Engineer: A leucine on a strand, with an acidic residue two places to either side, marks our site on a tRNA-splicing endonuclease subunit Sen15 domain-containing protein from Thermoproteaceae.

The target sequence is: MASDVLLEQVLRDLRLRGFRIVEQLADNMFIGEKKEKYLFYVMVEGVEVSISTMLKVINMGETLSMPVVLALVSNDGTVTYYFVRRIRLTRNVYYAEAI

The starting nanobody is: QVQLVESGGGLVQPGGSLRLSCAASGFTLEYGAMNWVRQPPGKGLEWVSGILMKYDFSTYADSVEGRFTIIRDNDKKMVYLQMTSLKTEDTAVYYCAKDPKIRFSGSESLDGLESEGQGTQVTVSS

The two are predicted to dock like this:
Amino acid sequence: MASDVLLEQVLRDLRLRGFRIVEQLADNMFIGEKKEKYLFYVMVEGVEVSISTMLKVINMGETLSMPVVLALVSNDGTVTYYFVRRIRLTRNVYYAEAI
Amino acid sequence: QVQLVESGGGLVQPGGSLRLSCAASGFTLEYGAMNWVRQPPGKGLEWVSGILMKYDFSTYADSVEGRFTIIRDNDKKMVYLQMTSLKTEDTAVYYCAKDPKIRFSGSESLDGLESEGQGTQVTVSS
Repeated sequence: MASDVLLEQVLRDLRLRGFRIVEQLADNMFIGEKKEKYLFYVMVEGVEVSISTMLKVINMGETLSMPVVLALVSNDGTVTYYFVRRIRLTRNVYYAEAI
Repeated sequence: QVQLVESGGGLVQPGGSLRLSCAASGFTLEYGAMNWVRQPPGKGLEWVSGILMKYDFSTYADSVEGRFTIIRDNDKKMVYLQMTSLKTEDTAVYYCAKDPKIRFSGSESLDGLESEGQGTQVTVSS
């Protein structure tokens, strides 16, 4: 499946950036470590992810006490990374920022 | 060798509560995910809930979120499913199963889930 190839691209890219892969938690989610541990969630350009799913990922990062990082794989194979965190106003929302 | 034994099923009325138990032997529950899956009458298996044992992080199928709670007890080598606000649609044989990975939704393939027990029957009926 193309998703397995895309995951390998993310893992390879992170290793080149100095991360060690600590544990894979789901097909598209794993813990990576450099100075500290991060919860990585792999997304593919053009594939929709519901707000409910993103909040579950953010909740997991909070439970694990790890920053959440989205790894976005573009159609050309480029991987871009974004920190994601909860911003609480009157309802649960989230915010992403490029690494 | 891992053995999983489910118990706690029974007959309850709609709106009732029930707690299922999964007793594990031959391994520690501190690794991977433990799951509840169910098989409604005449239908295939359906994922219900999972918990990452090391991190105490739980996930639920949309159909049960807010009503069911998965609970681990590593000291007793037990995983529970606390069910509340039961509906007739919850009628099924419930199995616990081991998975190296956590699942986020019930629409994911059930490949890789291994149920080893006989299951426990839950019947929700007036």

Analyst: Every structure and binding effect here comes from computation rather than measurement. Numbering runs sequentially along each chain, with no antibody scheme. Each trial is compared with the best design so far, the reference.

Engineer: Would p.Lys101Leu + p.Ile102Phe, in the binder's CDR3 loop, make a stronger or weaker binder?

Analyst: Weaker, by prediction. The pair removes a positive charge and adds hydrophobic bulk. Neither the starting design nor this variant can be placed reliably on the target, so no contact explains the drop.

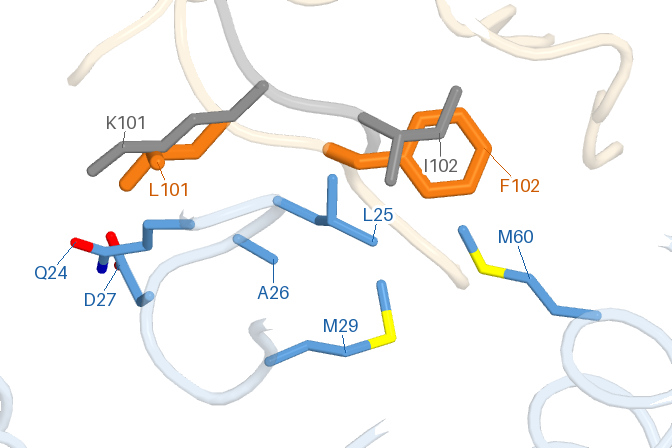
The p.Lys101Leu + p.Ile102Phe mutations, with old side chains gray, new ones orange, and target residues including Leu25, Asp27 and Met60 blue. Only one of the repeated predictions is pictured each time, with dashes for its possible hydrogen bonds; a bond that most other predictions lack is treated as absent in the text.

Engineer: Would p.Ile102Lys be expected to raise or lower binding?

Analyst: Lower it, most likely. A branched hydrocarbon in CDR3 becomes a flexible, charged side chain, but its partners are uncertain both before and after.

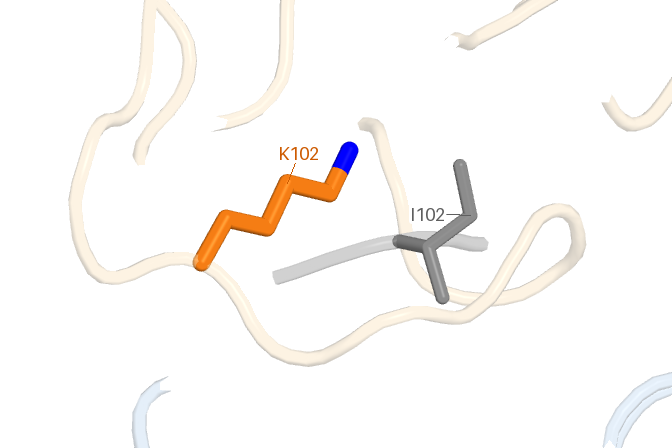
The p.Ile102Lys mutation, with no target residue near enough to draw.

Engineer: Where does p.Leu52Lys, in CDR2, land relative to the reference?

Analyst: Below it, in the predictions. This also exchanges a hydrophobic side chain for a positive charge, and no dependable binding orientation emerges.

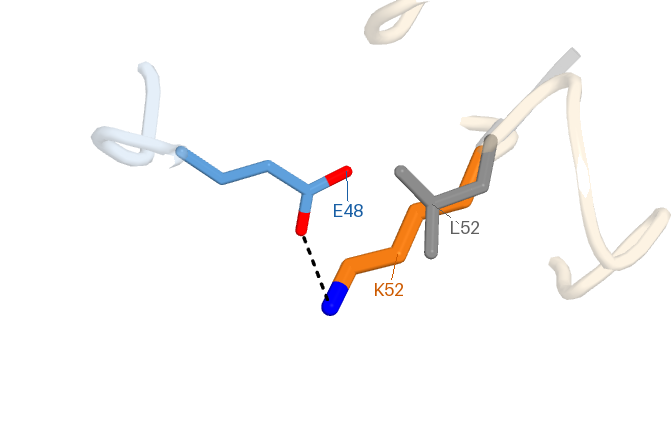
The p.Leu52Lys mutation with target Glu48.

Engineer: Does p.Tyr55Phe + p.Phe57Met + p.Phe104Tyr favor or disfavor binding?

Analyst: It disfavors predicted binding. CDR2 loses a hydroxyl at 55 and a ring at 57, while CDR3 gains a hydroxyl at 104. The complex stays uncertain, and the effects cannot be separated.

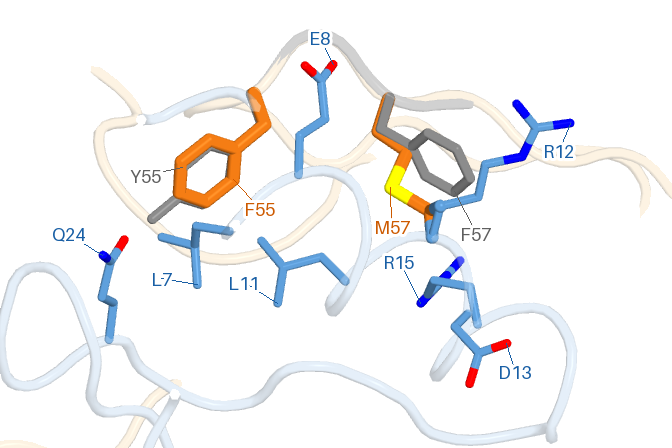
The p.Tyr55Phe + p.Phe57Met mutations with target residues including Leu7, Leu11 and Arg15.

Engineer: Can I order p.Leu52Gly + p.Tyr55Lys without worrying about losing binding?

Analyst: No, binding is expected to drop. Glycine removes a side chain and can loosen CDR2, while lysine replaces an aromatic ring with a charge. There is no trustworthy interface to show which matters.

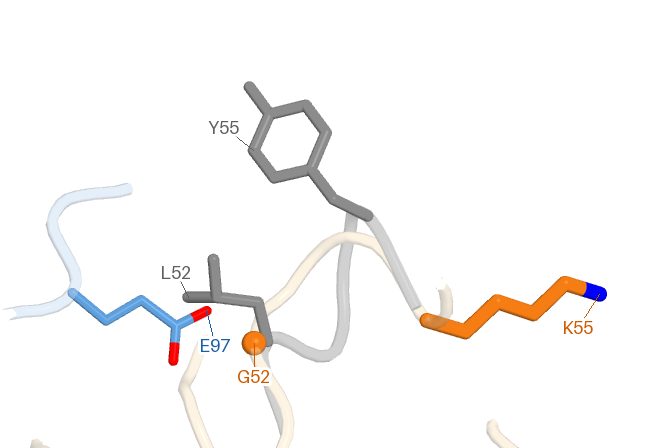
The p.Leu52Gly + p.Tyr55Lys mutations with target Glu97.

Engineer: Would you call p.Tyr55Leu + p.Ile102Pro + p.Phe104Lys stronger or weaker?

Analyst: Weaker, as modelled. Both CDR2 and CDR3 give up an aromatic ring, and proline restricts the CDR3 backbone. The binder's placement remains unresolved, as does the cause.

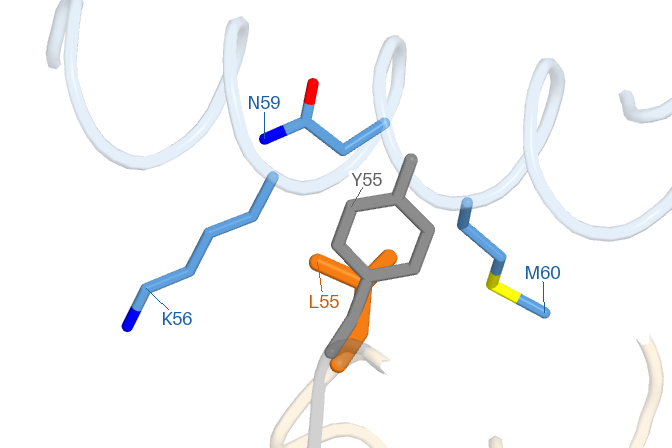
The p.Tyr55Leu mutation with target Lys56, Asn59 and Met60.

Engineer: Should p.Tyr55Phe + p.Ile102Arg + p.Phe104His raise or lower binding?

Analyst: Lower it, the prediction says. CDR2 loses a hydroxyl and CDR3 becomes more polar, with no settled contacts to interpret.

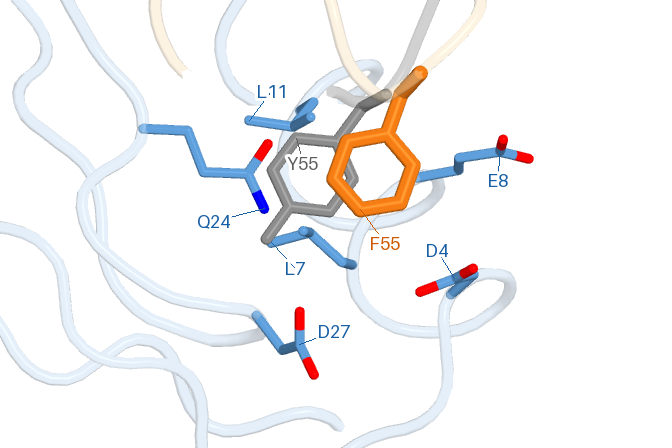
The p.Tyr55Phe mutation with target residues including Leu7, Leu11 and Gln24.

Engineer: Where does p.Ile102Pro land on its own?

Analyst: Below the reference in computed binding. Proline removes a backbone hydrogen-bond donor, but phenylalanine and lysine keep that donor and their variants also fall. Without a reliable complex, the reason stays open.

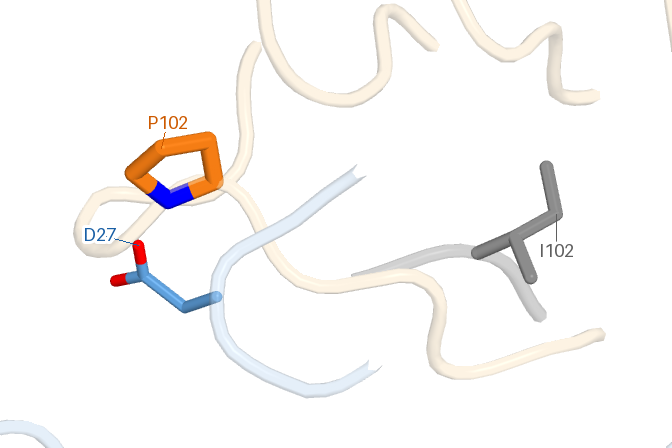
The p.Ile102Pro mutation with target Asp27.

Engineer: Tell me whether p.Phe104Glu favors or disfavors binding.

Analyst: It is predicted to disfavor it. A carboxylate replaces a broad nonpolar ring in CDR3. That might remove useful packing surface, though the docking is too uncertain to say.

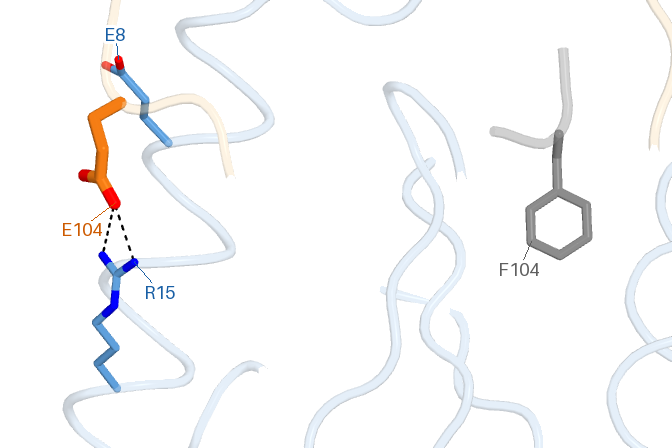
The p.Phe104Glu mutation with target Glu8 and Arg15.

Engineer: Could I order p.Tyr55Leu + p.Phe57Val and expect to keep binding?

Analyst: No, predicted binding falls. Both CDR2 positions stay hydrophobic but become smaller and lose their rings. Again no clear interface offers an explanation, and the starting design remains the reference.

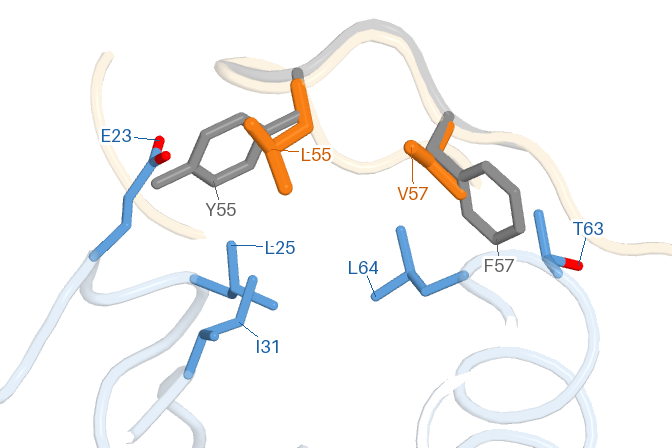
The p.Tyr55Leu + p.Phe57Val mutations with target residues including Glu23, Leu25 and Leu64.

Engineer: Would p.Glu30Asp + p.Lys101Ile give a stronger or weaker binder?

Analyst: Stronger, by prediction, and both mutations enter the reference. The binder now has a defined placement, with its Ile101 resting against target Leu25, Ala26 and Asp27, where a strand runs into a loop. A hydrocarbon plausibly suits the leucine and alanine there. Binder Asp30, a shorter acid in CDR1, makes no lasting target contact, but it could act indirectly, so neither mutation gets sole credit.

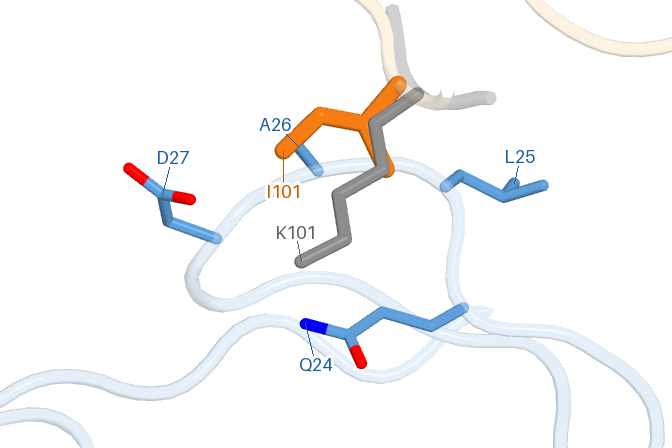
The p.Lys101Ile mutation with target Gln24, Leu25, Ala26 and Asp27.

Engineer: From that reference, would p.Ile101Arg raise or lower binding?

Analyst: Raise it by a large predicted margin, making this the reference. Binder residue 101 leaves target Leu25, Ala26 and Asp27 to lie against Ser3 and Asn28, a more polar setting that may suit arginine.

The whole binder shifts as well. Its Tyr31 now meets target Gln24 and Leu25 and hydrogen-bonds to the backbone of Ala26. In exchange, binder Ile102 loses its backbone hydrogen bond with target Leu25, and binder Phe104 leaves target Ala26. CDR1 thus takes over the strand from CDR3, and the gain may owe as much to that rearrangement as to arginine's own contacts.

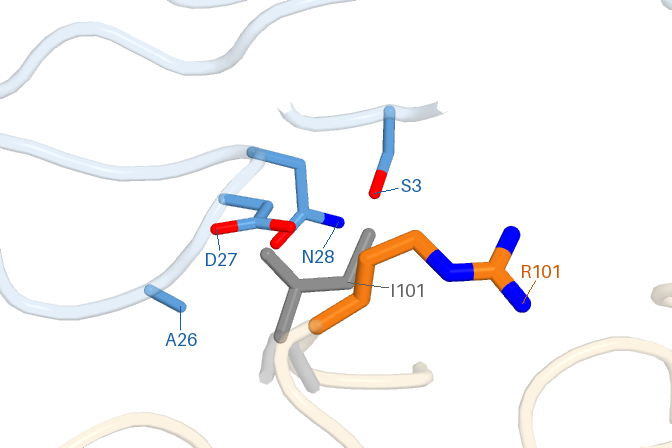
The p.Ile101Arg mutation with target Ser3, Ala26, Asp27 and Asn28.

Engineer: Where does p.Leu52Ile land against the reference?

Analyst: Far below it, as computed. Binder Leu52 sits against target Leu25, and with isoleucine the binder no longer has a reliable placement. The two are equal in size and both hydrophobic, but isoleucine branches closer to the backbone. I infer that shape matters here, either for meeting the target leucine or for holding CDR2 in position.

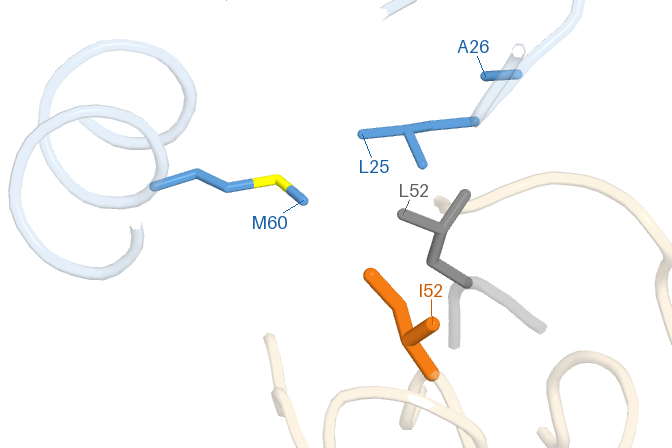
The p.Leu52Ile mutation with target Leu25, Ala26 and Met60.

Engineer: Does p.Ala33Ser + p.Arg101Asn + p.Glu114Asp favor or disfavor binding?

Analyst: It favors predicted binding, and all three are carried forward. Where binder Arg101 simply lies against target Ser3 and Asn28, Asn101 hydrogen-bonds to Ser3 and to the Asn28 backbone while still touching that residue. A short amide can both donate and accept hydrogen bonds, which seems to suit this polar corner.

Binder positions 33 in CDR1 and 114 in CDR3 have no persistent target contact before or after. Asparagine offers the most visible explanation, but the trial does not isolate it.

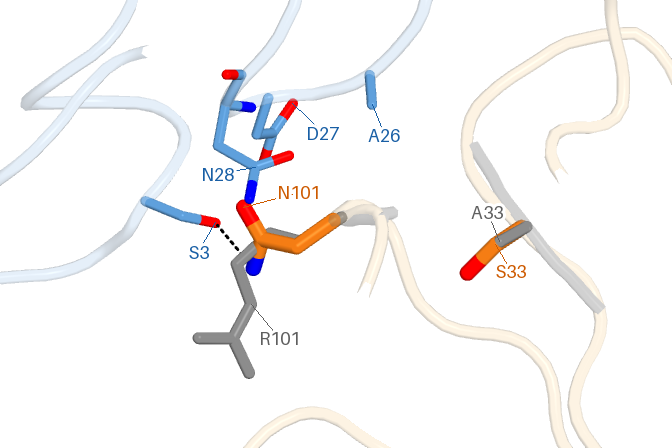
The p.Ala33Ser + p.Arg101Asn mutations with target Ser3, Ala26, Asp27 and Asn28.

Engineer: Can I order p.Asp30Glu + p.Leu52Met + p.Asn101Lys without risking binding?

Analyst: No, binding is expected to drop sharply. In the reference, binder Leu52 nestles against target Leu25 and Met60, Asn101 bonds to target Ser3 and Asn28, and Asp30 has no regular target partner. The variant has no dependable orientation. Methionine changes the hydrophobic shape and lysine cannot reproduce an amide's bonding, so either could contribute, as could the longer acid at 30.

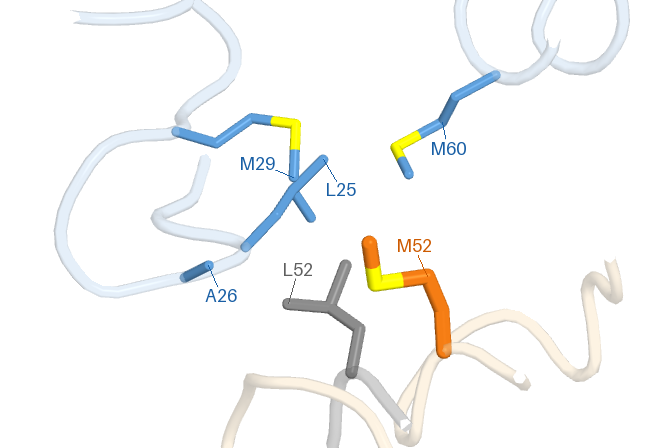
The p.Leu52Met mutation with target Leu25, Ala26, Met29 and Met60.

Engineer: With p.Asn101Leu alone, is the binder stronger or weaker?

Analyst: Much weaker, in the prediction. Leucine is close to asparagine in size, but its side chain cannot hydrogen-bond to target Ser3 or the Asn28 backbone, and the binder's placement becomes uncertain. Because this is a single mutation, it supports the inference that polarity at 101 matters in this arrangement.

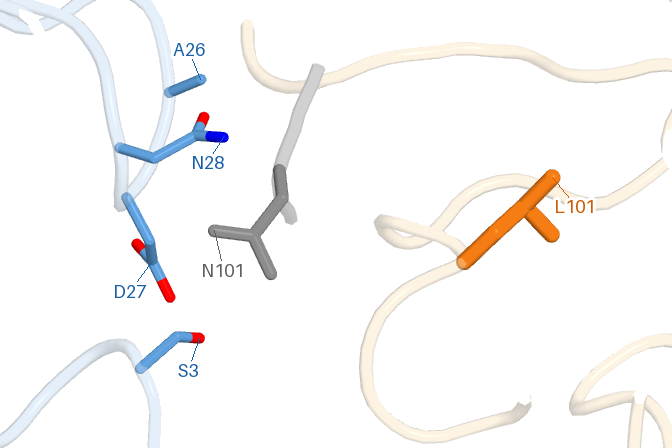
The p.Asn101Leu mutation with target Ser3, Ala26, Asp27 and Asn28.

Engineer: Would p.Leu29Phe + p.Asn101Phe + p.Gly106Glu raise or lower binding?

Analyst: Lower it greatly, as modelled. Binder Phe101 lies along target Gln24 through Asp27, giving up asparagine's bonds to Ser3 and Asn28. Elsewhere, binder Lys54 loses its packing with target Leu25, Pro100 with target Asp27, and Phe104 with target Thr53.

The ring finds much the same surface as the earlier isoleucine, apparently at a cost to the wider interface. Binder positions 29 and 106 make no consistent target contact in either design, but changing them could reshape their loops, so they may share the blame.

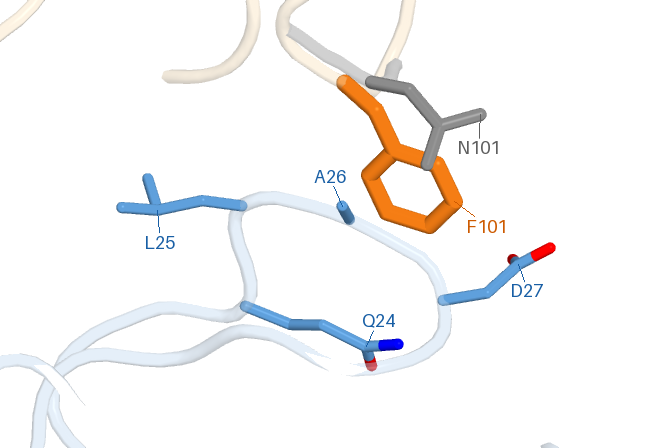
The p.Asn101Phe mutation with target Gln24, Leu25, Ala26 and Asp27.

Engineer: Where does p.Asp30Glu + p.Asn101Asp + p.Gly106Glu land?

Analyst: Far below the reference in predicted binding. Binder Asp101 still touches target Asn28, but trades asparagine's hydrogen bonds for packing against target Met1 and bonding to its backbone. It also brings a negative charge close to target Asp27, so repulsion is a plausible cost. Binder Phe57 gains contact with target Thr63 without rescuing the variant. Positions 30 and 106 still lack stable target partners, though their effects cannot be excluded.

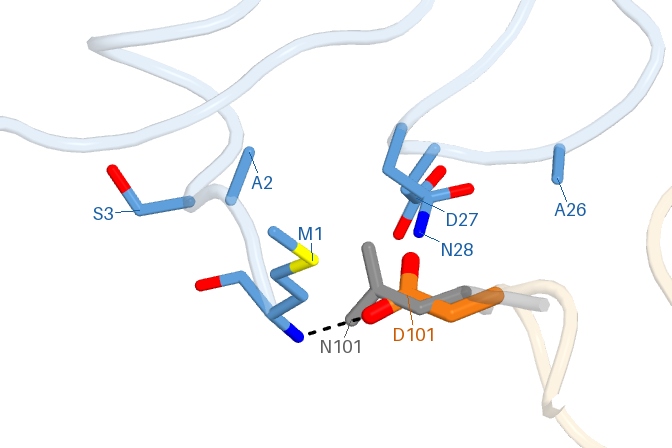
The p.Asn101Asp mutation with target residues including Met1, Ser3, Asp27 and Asn28.

Engineer: Which design comes out best overall?

Analyst: The one carrying p.Glu30Asp + p.Ala33Ser + p.Lys101Asn + p.Glu114Asp relative to the start. It is predicted to bind far better than the starting design, with a confidently modelled interface.

Its sequence is: QVQLVESGGGLVQPGGSLRLSCAASGFTLDYGSMNWVRQPPGKGLEWVSGILMKYDFSTYADSVEGRFTIIRDNDKKMVYLQMTSLKTEDTAVYYCAKDPNIRFSGSESLDGLDSEGQGTQVTVSS

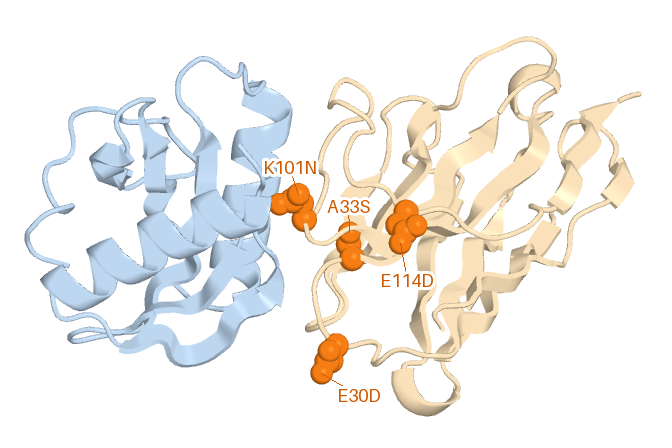
The whole final complex, with the target pale blue, the binder pale orange, and side chains that differ from the start as orange spheres.

Engineer: What does this target want from a binder?

Analyst: The predictions favor hydrophobic cover around target Leu25, bordered by hydrogen bonds. Binder Leu52 spans target Leu25 and Met60, and binder Phe57 also rests on Met60. Binder Tyr55 covers target Leu25, Ile31 and Leu64 and hydrogen-bonds to Glu23, which forms a salt bridge with binder Lys54. In CDR3, Ile102 meets target Met29, while Phe104 lies among target Met29, Tyr41, Thr53, Lys56 and Val57. Every variant altering 52, 55, 57, 102 or 104 fares worse, although most of those trials lack a reliable complex and many combine mutations.

Along the target strand and its following loop, binder Tyr31 hydrogen-bonds to Ala26 and Asp27, while binder Gly32 and Pro100 pair backbone to backbone with target Leu25 and Asp27, respectively. No trial varies those binder positions, so their importance is inferred from structure alone.

Overall, the predictions favor keeping leucine at 52, isoleucine at 102 and the aromatic rings at 55, 57 and 104, with a small, neutral amide at 101 to meet target Ser3 and Asn28. Once that arrangement is in place, they argue against a hydrophobic side chain at 101, an acid there beside target Asp27, and even a modest change of shape at 52.